# Fitting an antibody to glucose 1-dehydrogenase

Target, glucose 1-dehydrogenase from Bacillota (possibly one domain): MANGNKVAIITGGGSGLGQSTAFRLAEEKVNIVVVDISEEGGKETVEMVKKLGVEAIFIKADVSKQEDVKNMSIKR

Starting antibody Fv: VH: EVQLVESGGGLIQPGGSLRLSCAASGLTIDGKFMSWVRQAPGKGLEWVSVIFNERLTLYADSVKGRFTISRDNSKNTLYLQMNSLRAEDTAVYYCARLPSSHGSWGQGTLVTVSS VL: DIQMTQSPSSLSASVGDRVTITCQASQDIYKNLNWYQQKPGKAPKLLIYDASNLRTGVPSRFSGSGSGTDFTFTISSLQPEDIATYYCQQNLYLPLTFGQGTRLEIK

Computed backbone of the complex, before any changes:
């Protein structure tokens, strides 16, 4: 697998397109950081991708809110 | 075999700064979740910070705004820049592969913040 | 934040005894729980990952079980070299959080 040492940060990763994207990247052995306000969806996504043998973690955050973004150092 | 070796600890006055280093061998840290975890003398373990990649780092509330995690992938080395140090920052600082199921930790480096 | 509560805080047992330590998470973490052993002056050593998986090279007397919020760590027959402090750690949410530790002594 060509992507085994990469990390993807997936905002909105607890549902819909974000969850599907996390799964596809994990199939390519990309480690996943799931960022979502939904705890249940975010936890589910982490569990799904860890079963594919990658590392994953959930960060509960609403990236539209300044206080949640302040807890994360996101760089361009 | 994986080795993580911390350095840069020492005695510093409150308000001072230190930079910790963690040199890795047997593990390429690029693409890994890497953390600093600290342990005050006689106390439990406290997660301090994680780097996921150069674009995303997170910090415990107790150190946010004062500490900066970084890494130099060409040197395979993780860093913790600690500014505005306080007495409560006194601890052994461990570099670790976390969050992870791989269990790689360094031996720790002692930071003492005291007048 | 996920609070991790270990019981007991300290424990004294005889060589050969079965030792049980419990860990409770403040919300469902599925099986995302690690167990560490820390001997005095040393770094923590991972014994069990994902609640029940024994790390390579860890003696088979160590085991873990549980899921959701309630987890158990067991030493089936205590040995003198098992004197240590044991920590659980949830591995699902940031911030990562540890139990307060269980100090194990041999009587």
């Amino acid at each position: 697998m060509a992507n085994g040492n990469k990390v993807a940060i997936i905002t909105g990763g607890g549902s819909g397109l974000g969850q599907s994207t996390a799964f596809r990247l994990a199939e390519e052995k990309v480690n996943i950081v799931v960022v979502d306000i939904s705890e249940e969806g975010g936890k589910e996504t982490v569990e799904m991708v860890k079963k594919l043998g990658v590392e994953a973690i959930f960060i509960k955050a609403d990236v539209s809110k300044q206080e949640d973004v302040k807890n994360m150092s996101i760089k361009r | 075999e994986v080795q993580l070796v911390e350095s840069g600890g020492g005695l510093i006055q409150p308000g001072g700064s230190l930079r910790l280093s963690c040199a890795a061998s047997g593990l390429t840290i690029d693409g890994k979740f890497m953390s600093w975890v600290r342990q005050a003398p006689g106390k439990g373990l406290e997660w301090v910070s994680v780097i996921f990649n150069e674009r995303l780092t997170l910090y415990a509330d107790s150190v946010k705004g004062r500490f900066t995690i970084s890494r130099d992938n060409s040197k395979n080395t993780l860093y913790l820049q600690m500014n505005s140090l306080r007495a409560e920052d006194t601890a052994v600082y461990y570099c670790a592969r976390l969050p992870s199921s791989h269990g790689s930790w360094g031996q720790g480096t002692l930071v003492t913040v005291s007048s | 934040d996920i609070q991790m509560t270990q019981s007991p805080s300290s424990l004294s047992a005889s060589v050969g005894d079965r030792v049980t330590i419990t860990c409770q998470a403040s919300q469902d973490i599925y099986k995302n729980l690690n167990w560490y052993q820390q001997k005095p002056g040393k770094a923590p050593k991972l014994l069990i990952y994902d609640a029940s998986n024994l790390r390579t090279g860890v003696p088979s007397r160590f085991s873990g079980s549980g899921s959701g919020t309630d987890f158990t760590f067991t030493i089936s027959s205590l040995q003198p070299e098992d004197i240590a402090t044991y920590y659980c750690q949830q591995n699902l949410y940031l911030p990562l959080t540890f139990g307060q530790g269980t100090r194990l002594e041999i009587k």

Binder residues are marked HC (heavy chain) or LC (light chain), and unmarked residues are the target's. Numbering is sequential along each chain.

The site centres on strands bearing hydrophobic V7, I9, V33, I57, F58 and I59. Beside them lie a charged helix (E39 to K50), loop residue E55 and a tail (N71 to R76). All structures and binding effects here are computed, and none is measured.

Each variant is built on the current lead, initially the starting design, and compared with it.

## The HC loops and neighbouring LC contacts

Problem: HC G31 hydrogen-bonds to N31 through backbone, HC N53 grazes V7 and I9, HC R55 pairs backbones with K75, and HC P99 rests on I57. What follows from HC G to N at position 31, N to Q at 53, R to S at 55 and P to S at 99?

Solution: The variant is predicted to be harmful. HC N31 reaches K6 and HC Q53 meets I9, but packing against K75, I57 and M72 fades at other positions, which may outweigh those gains.

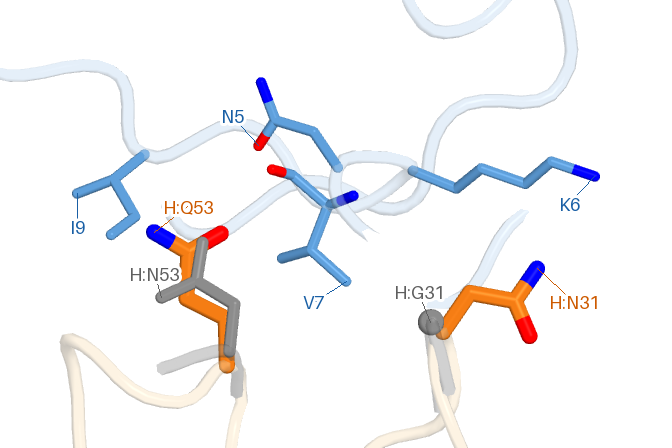
HC G to N at 31 and N to Q at 53 (old gray, new orange), with target N5, K6, V7 and I9 (blue). Only one of the repeated predictions is pictured each time, with dashes for its possible hydrogen bonds; some don't hold up in repeat predictions, and the text doesn't count them.

Problem: HC D30 only brushes N5. What does D to S at position 30 do?

Solution: It is predicted to be harmless, without displacing the lead. Serine also just brushes N5, suggesting a peripheral position.

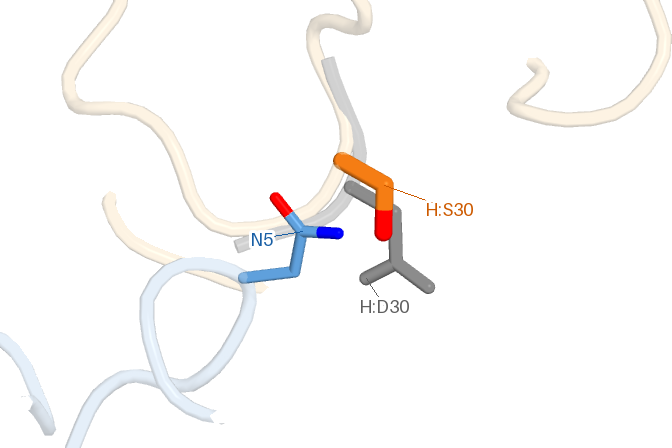
HC D to S at 30, beside N5.

Problem: HC F33 covers V7, N31, V33, E55 and A56, and HC F52 covers V33 and I57. HC T57 pairs backbones with S73, which HC Y59 grazes. What about HC F to G at position 33, F to E at 52, T to I at 57 and Y to M at 59?

Solution: This is predicted to be very harmful, and no reliable binding arrangement emerges. Stripping both rings from the hydrophobic strands is a likely cause.

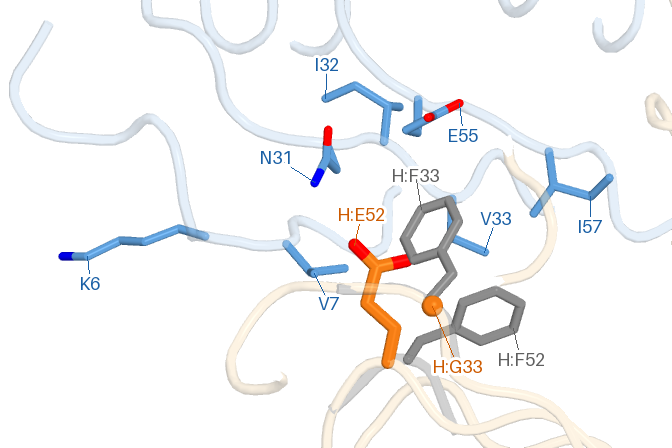
HC F to G at 33 and F to E at 52, overlaid on the lead's pose near V7, V33 and I57.

Problem: HC N53 skims V7 and I9, HC R55 holds K75, LC D28 bonds to K43, and LC Y30 lies against K43 and E47. How do HC N to G at position 53 and R to I at 55 fare with LC D to T at 28 and Y to F at 30?

Solution: Together they are predicted to be very harmful. The complex cannot be modelled confidently, so contacts offer no explanation.

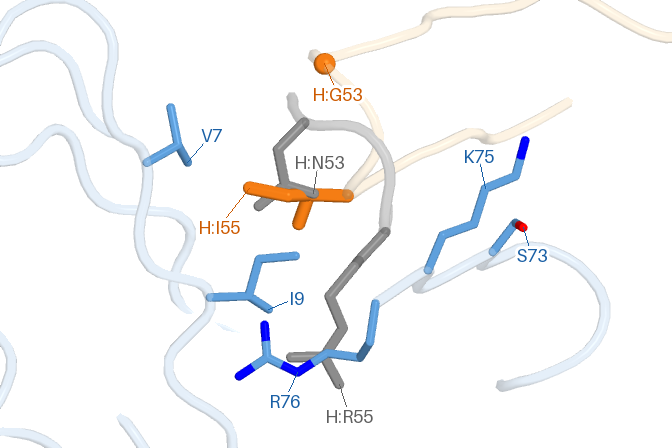
HC R to I at 55 and N to G at 53, near V7, I9 and K75.

Problem: HC F33 covers the strands, LC N32 bonds to E47 and K50, LC Y93 contacts E39, K43 and F58, and LC L94 runs along I57 to I59. What comes of HC F to Y at position 33 with LC N to I at 32, Y to F at 93 and L to Y at 94?

Solution: The set is predicted to be severely harmful, leaving no dependable pose. Lost hydrogen bonds or crowding by the new tyrosines could be responsible.

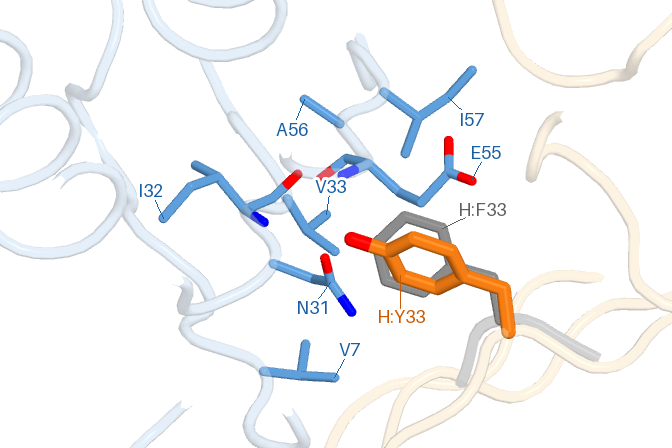
HC F to Y at 33, overlaid on the lead's pose near V7, V33 and E55.

Problem: HC D30 brushes N5, HC R55 holds K75, HC P99 touches I57, and HC S100 bonds to E55. What about HC D to Q at position 30, R to F at 55, P to R at 99 and S to G at 100?

Solution: The combination is predicted to be harmful. HC F55 reaches R76 and HC R99 forms a salt bridge with E55, but HC positions 100 and 102 lose their hydrogen bonds to E55. The bridge may not repay that loss.

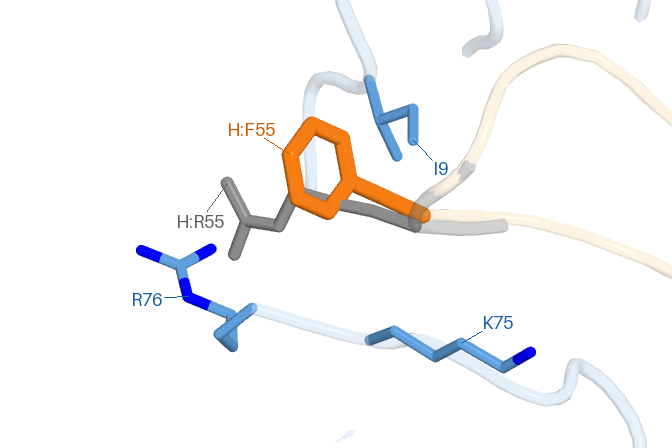
HC R to F at 55, near I9, K75 and R76.

Problem: HC K32 bonds to N5, HC F52 covers V33 and I57, HC L58 meets I59 and M72, and LC L94 lines I57 to I59. How do HC K to T at position 32, F to M at 52 and L to Q at 58 fare with LC L to Y at 94?

Solution: They are predicted to be very harmful, with no trustworthy complex. Tyrosine at LC 94 is again a suspect, perhaps too bulky, but is never tested alone.

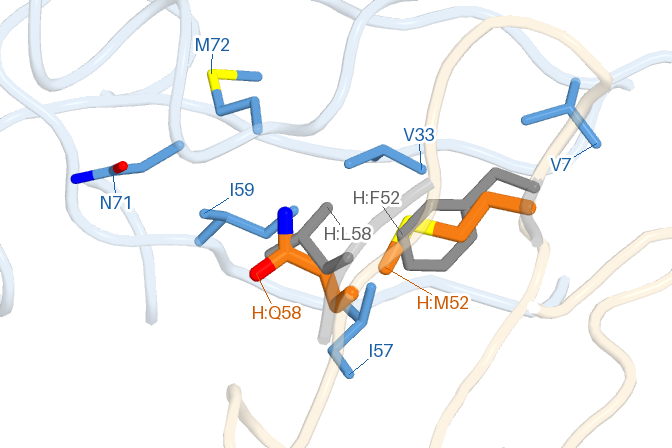
HC F to M at 52 and L to Q at 58, near V33, I57, I59 and M72.

## The helix and strand edge

Problem: LC Y93 hydrogen-bonds to E39 and lies against E39, K43 and F58. What does Y to I at position 93 do?

Solution: The replacement is predicted to be helpful, and this variant becomes the current lead. Isoleucine gives up E39 but keeps K43 and F58, while LC Q27 gains a hydrogen bond to K43 and LC N91 to K50. A smaller side chain may let the loops settle against the helix.

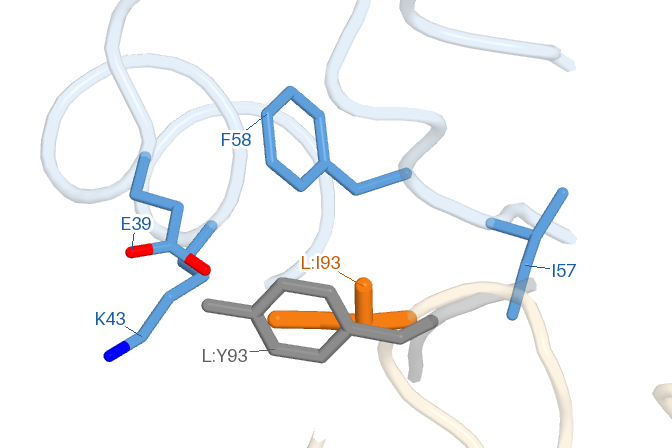
LC Y to I at 93, near E39, K43 and F58.

Problem: HC D30 brushes N5, HC F52 covers V33 and I57, LC N32 bonds to E47 and K50, and LC L92 contacts K43, V46 and the F58 backbone. What about HC D to N at position 30 and F to L at 52, with LC N to S at 32 and L to I at 92?

Solution: The group is predicted to be helpful, and all four replacements join the current lead. Each keeps its predecessor's partners, so subtler fit may matter, but contacts single out no cause.

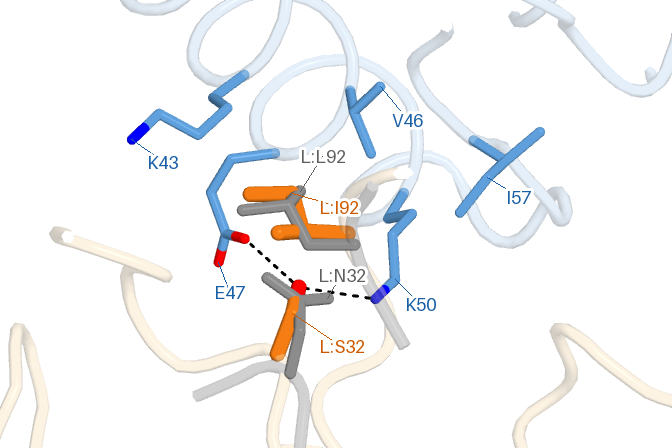
LC L to I at 92 and N to S at 32, near K43, V46, E47 and K50.

## The strand face and its borders

Problem: HC F33 still covers V7, N31, V33, E55 and A56. What follows from F to K at position 33?

Solution: This replacement alone is predicted to be very harmful, and no convincing pose remains. Lysine probably puts an unpaired charge where a flat ring shielded the valines.

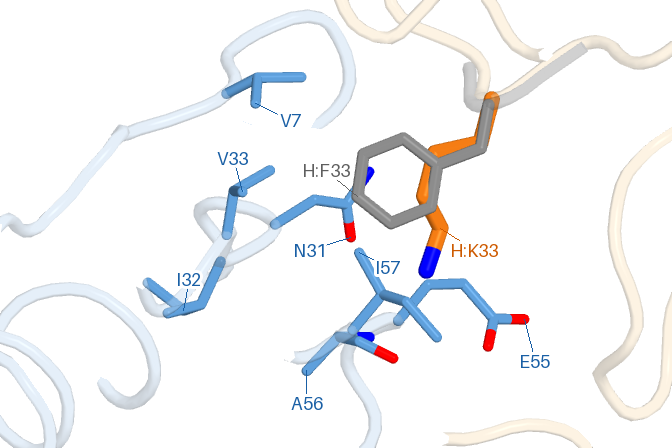
HC F to K at 33, overlaid on the lead's pose near V7, V33 and A56.

Problem: HC R55 contacts K75 and R76, HC Y59 grazes S73, LC D28 bonds to K43, and LC Y30 spans K43, E44 and E47. What about HC R to W at position 55 and Y to W at 59, with LC D to N at 28 and Y to L at 30?

Solution: The variant is predicted to be harmless, and the lead stands. The LC contacts persist and the tryptophans add packing against I9 and N71 to I74, yet the broader contact brings no clear benefit.

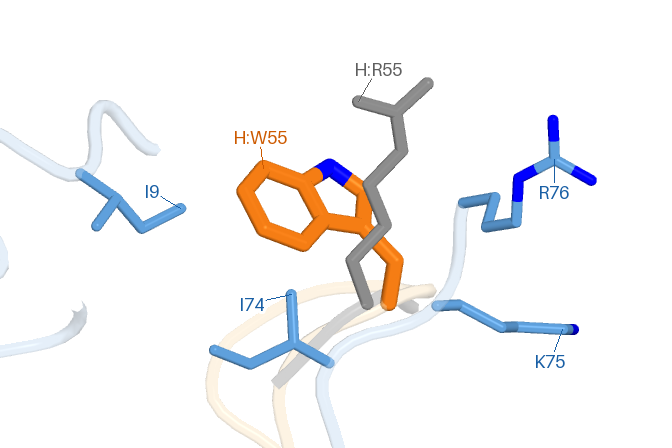
HC R to W at 55, near I9, I74 and K75.

Problem: HC R55 leans on K75 and R76 and pairs backbones with K75. What does R to D at position 55 do alone?

Solution: Reversing the charge is predicted to be harmless, though it is not kept. Aspartate loses R76 but retains K75, whose backbone bond needs no particular charge.

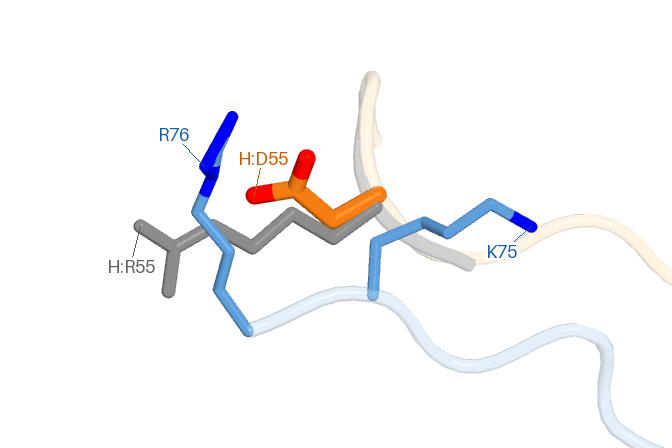
HC R to D at 55, beside K75 and R76.

Problem: HC K32 bonds to N5, HC F33 and HC L52 cover the strands around V33, and HC S100 bonds to E55. How about HC K to H at position 32, F to H at 33, L to D at 52 and S to R at 100?

Solution: These are predicted to be severely harmful, yielding no credible pose. Histidine and aspartate are probably too polar for the hydrophobic patch.

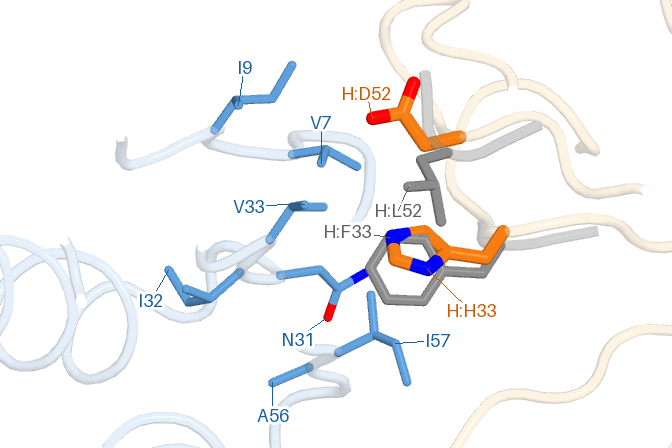
HC F to H at 33 and L to D at 52, overlaid on the lead's pose near V7, V33 and I57.

Problem: HC F33 covers the strands, HC R55 holds K75 and R76, HC L56 meets I9 and M72, and LC Y30 spans K43, E44 and E47. What comes of HC F to V at position 33, R to D at 55 and L to T at 56, with LC Y to K at 30?

Solution: The result is predicted to be harmful. HC V33 merely grazes V7, HC D55 loses steady contact, HC T56 loses M72, and LC K30 loses E44. Valine seems too short to replace the ring, though the other replacements may contribute.

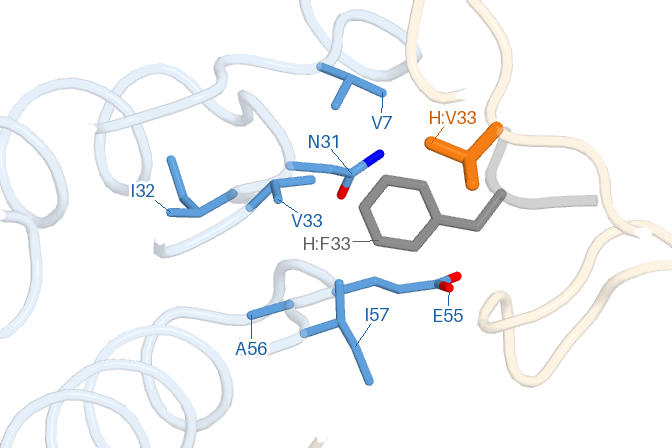
HC F to V at 33, near V7, V33 and A56.

## The tail and outer contacts

Problem: HC L58 rests on I59. What does L to Q at position 58 do?

Solution: It is predicted to be harmless, leaving the lead unchanged. Glutamine touches I59 and M72 and bonds to the M72 backbone, perhaps offsetting its greater polarity.

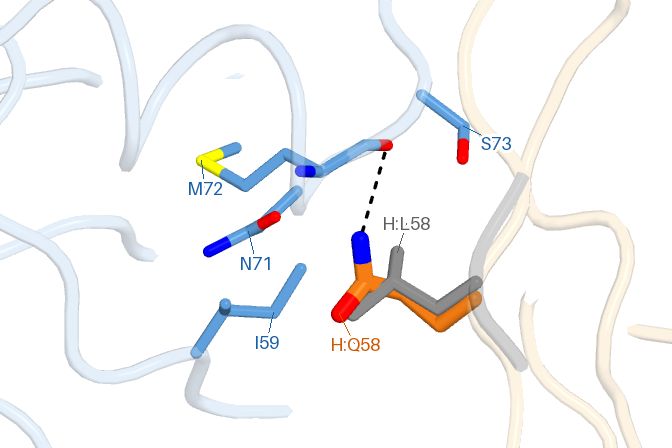
HC L to Q at 58, near I59 and M72.

Problem: HC R55 holds K75 and R76, LC D28 bonds to K43, LC D50 forms a salt bridge with K50, and LC L96 skims I57. What about HC R to G at position 55 with LC D to R at 28, D to E at 50 and L to F at 96?

Solution: This variant is predicted to be very harmful. LC R28 gains a salt bridge with E40 and LC F96 presses on I57, but HC G55 keeps only its backbone bond and LC E50 approaches E47. Repulsion between those glutamates and a looser HC loop are plausible causes.

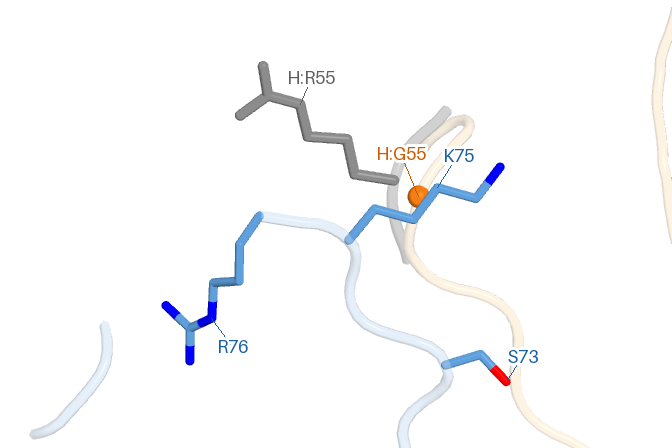
HC R to G at 55, near S73, K75 and R76.

Problem: HC R55 holds K75 and R76, HC T57 and HC Y59 graze the tail around S73, and HC S101 bonds to E55. What follows from HC R to D at position 55, T to F at 57, Y to Q at 59 and S to T at 101?

Solution: The set is predicted to be harmless and is not carried forward. HC D55 trades its backbone bond for a salt bridge with K75, and HC F57 rests on S73. HC T101 releases E55 while HC R97 pairs with it, so gains and losses may cancel.

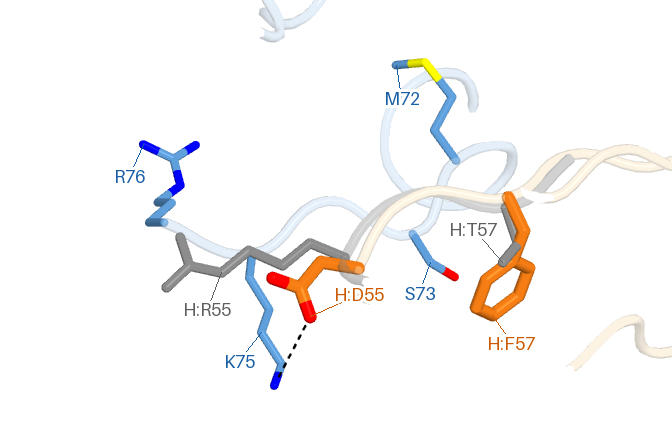
HC R to D at 55 and T to F at 57, near S73 and K75.

Problem: HC N53 sits against V7. What does N to T at position 53 do?

Solution: Threonine is predicted to be harmless, and the lead stays. It reaches I9 as well as V7, apparently too small a gain to matter.

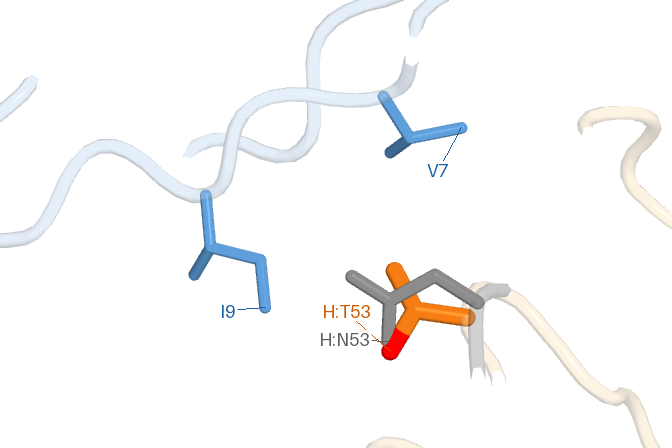
HC N to T at 53, beside V7 and I9.

## The whole interface

The best design, predicted to bind better than the start, carries HC N30 and HC L52 with LC S32, LC I92 and LC I93.

Its sequence: VH: EVQLVESGGGLIQPGGSLRLSCAASGLTINGKFMSWVRQAPGKGLEWVSVILNERLTLYADSVKGRFTISRDNSKNTLYLQMNSLRAEDTAVYYCARLPSSHGSWGQGTLVTVSS VL: DIQMTQSPSSLSASVGDRVTITCQASQDIYKSLNWYQQKPGKAPKLLIYDASNLRTGVPSRFSGSGSGTDFTFTISSLQPEDIATYYCQQNIILPLTFGQGTRLEIK

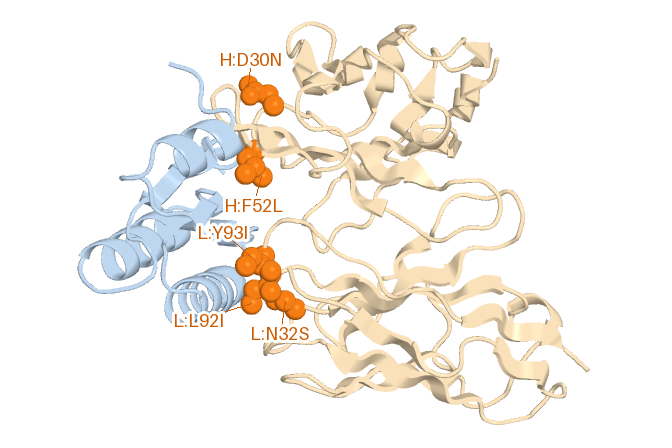
The final complex, with target pale blue, binder pale orange and side chains that differ from the start as orange spheres.

The predictions favor hydrophobic cover for the strands: phenylalanine at HC 33 and leucine at HC 52, with LC I92 and LC L94 pairing backbones with F58. Isoleucine at LC 93 is the only replacement predicted to be helpful on its own.

Around that core, they favor polar partners: HC S100, HC S101 and HC H102 for E55, LC S32 for E47 and K50, and LC D50 for K50. HC positions 30, 53, 55 and 58 each tolerate a single replacement, and extra tail contacts bring no evident gain.

Above all, the predictions argue against lysine at HC 33, where every variant lacking phenylalanine fares worse. Less certainly, because these replacements come in groups, they disfavor acids at HC 52, tyrosine at LC 94, glutamate at LC 50 and replacing HC P99.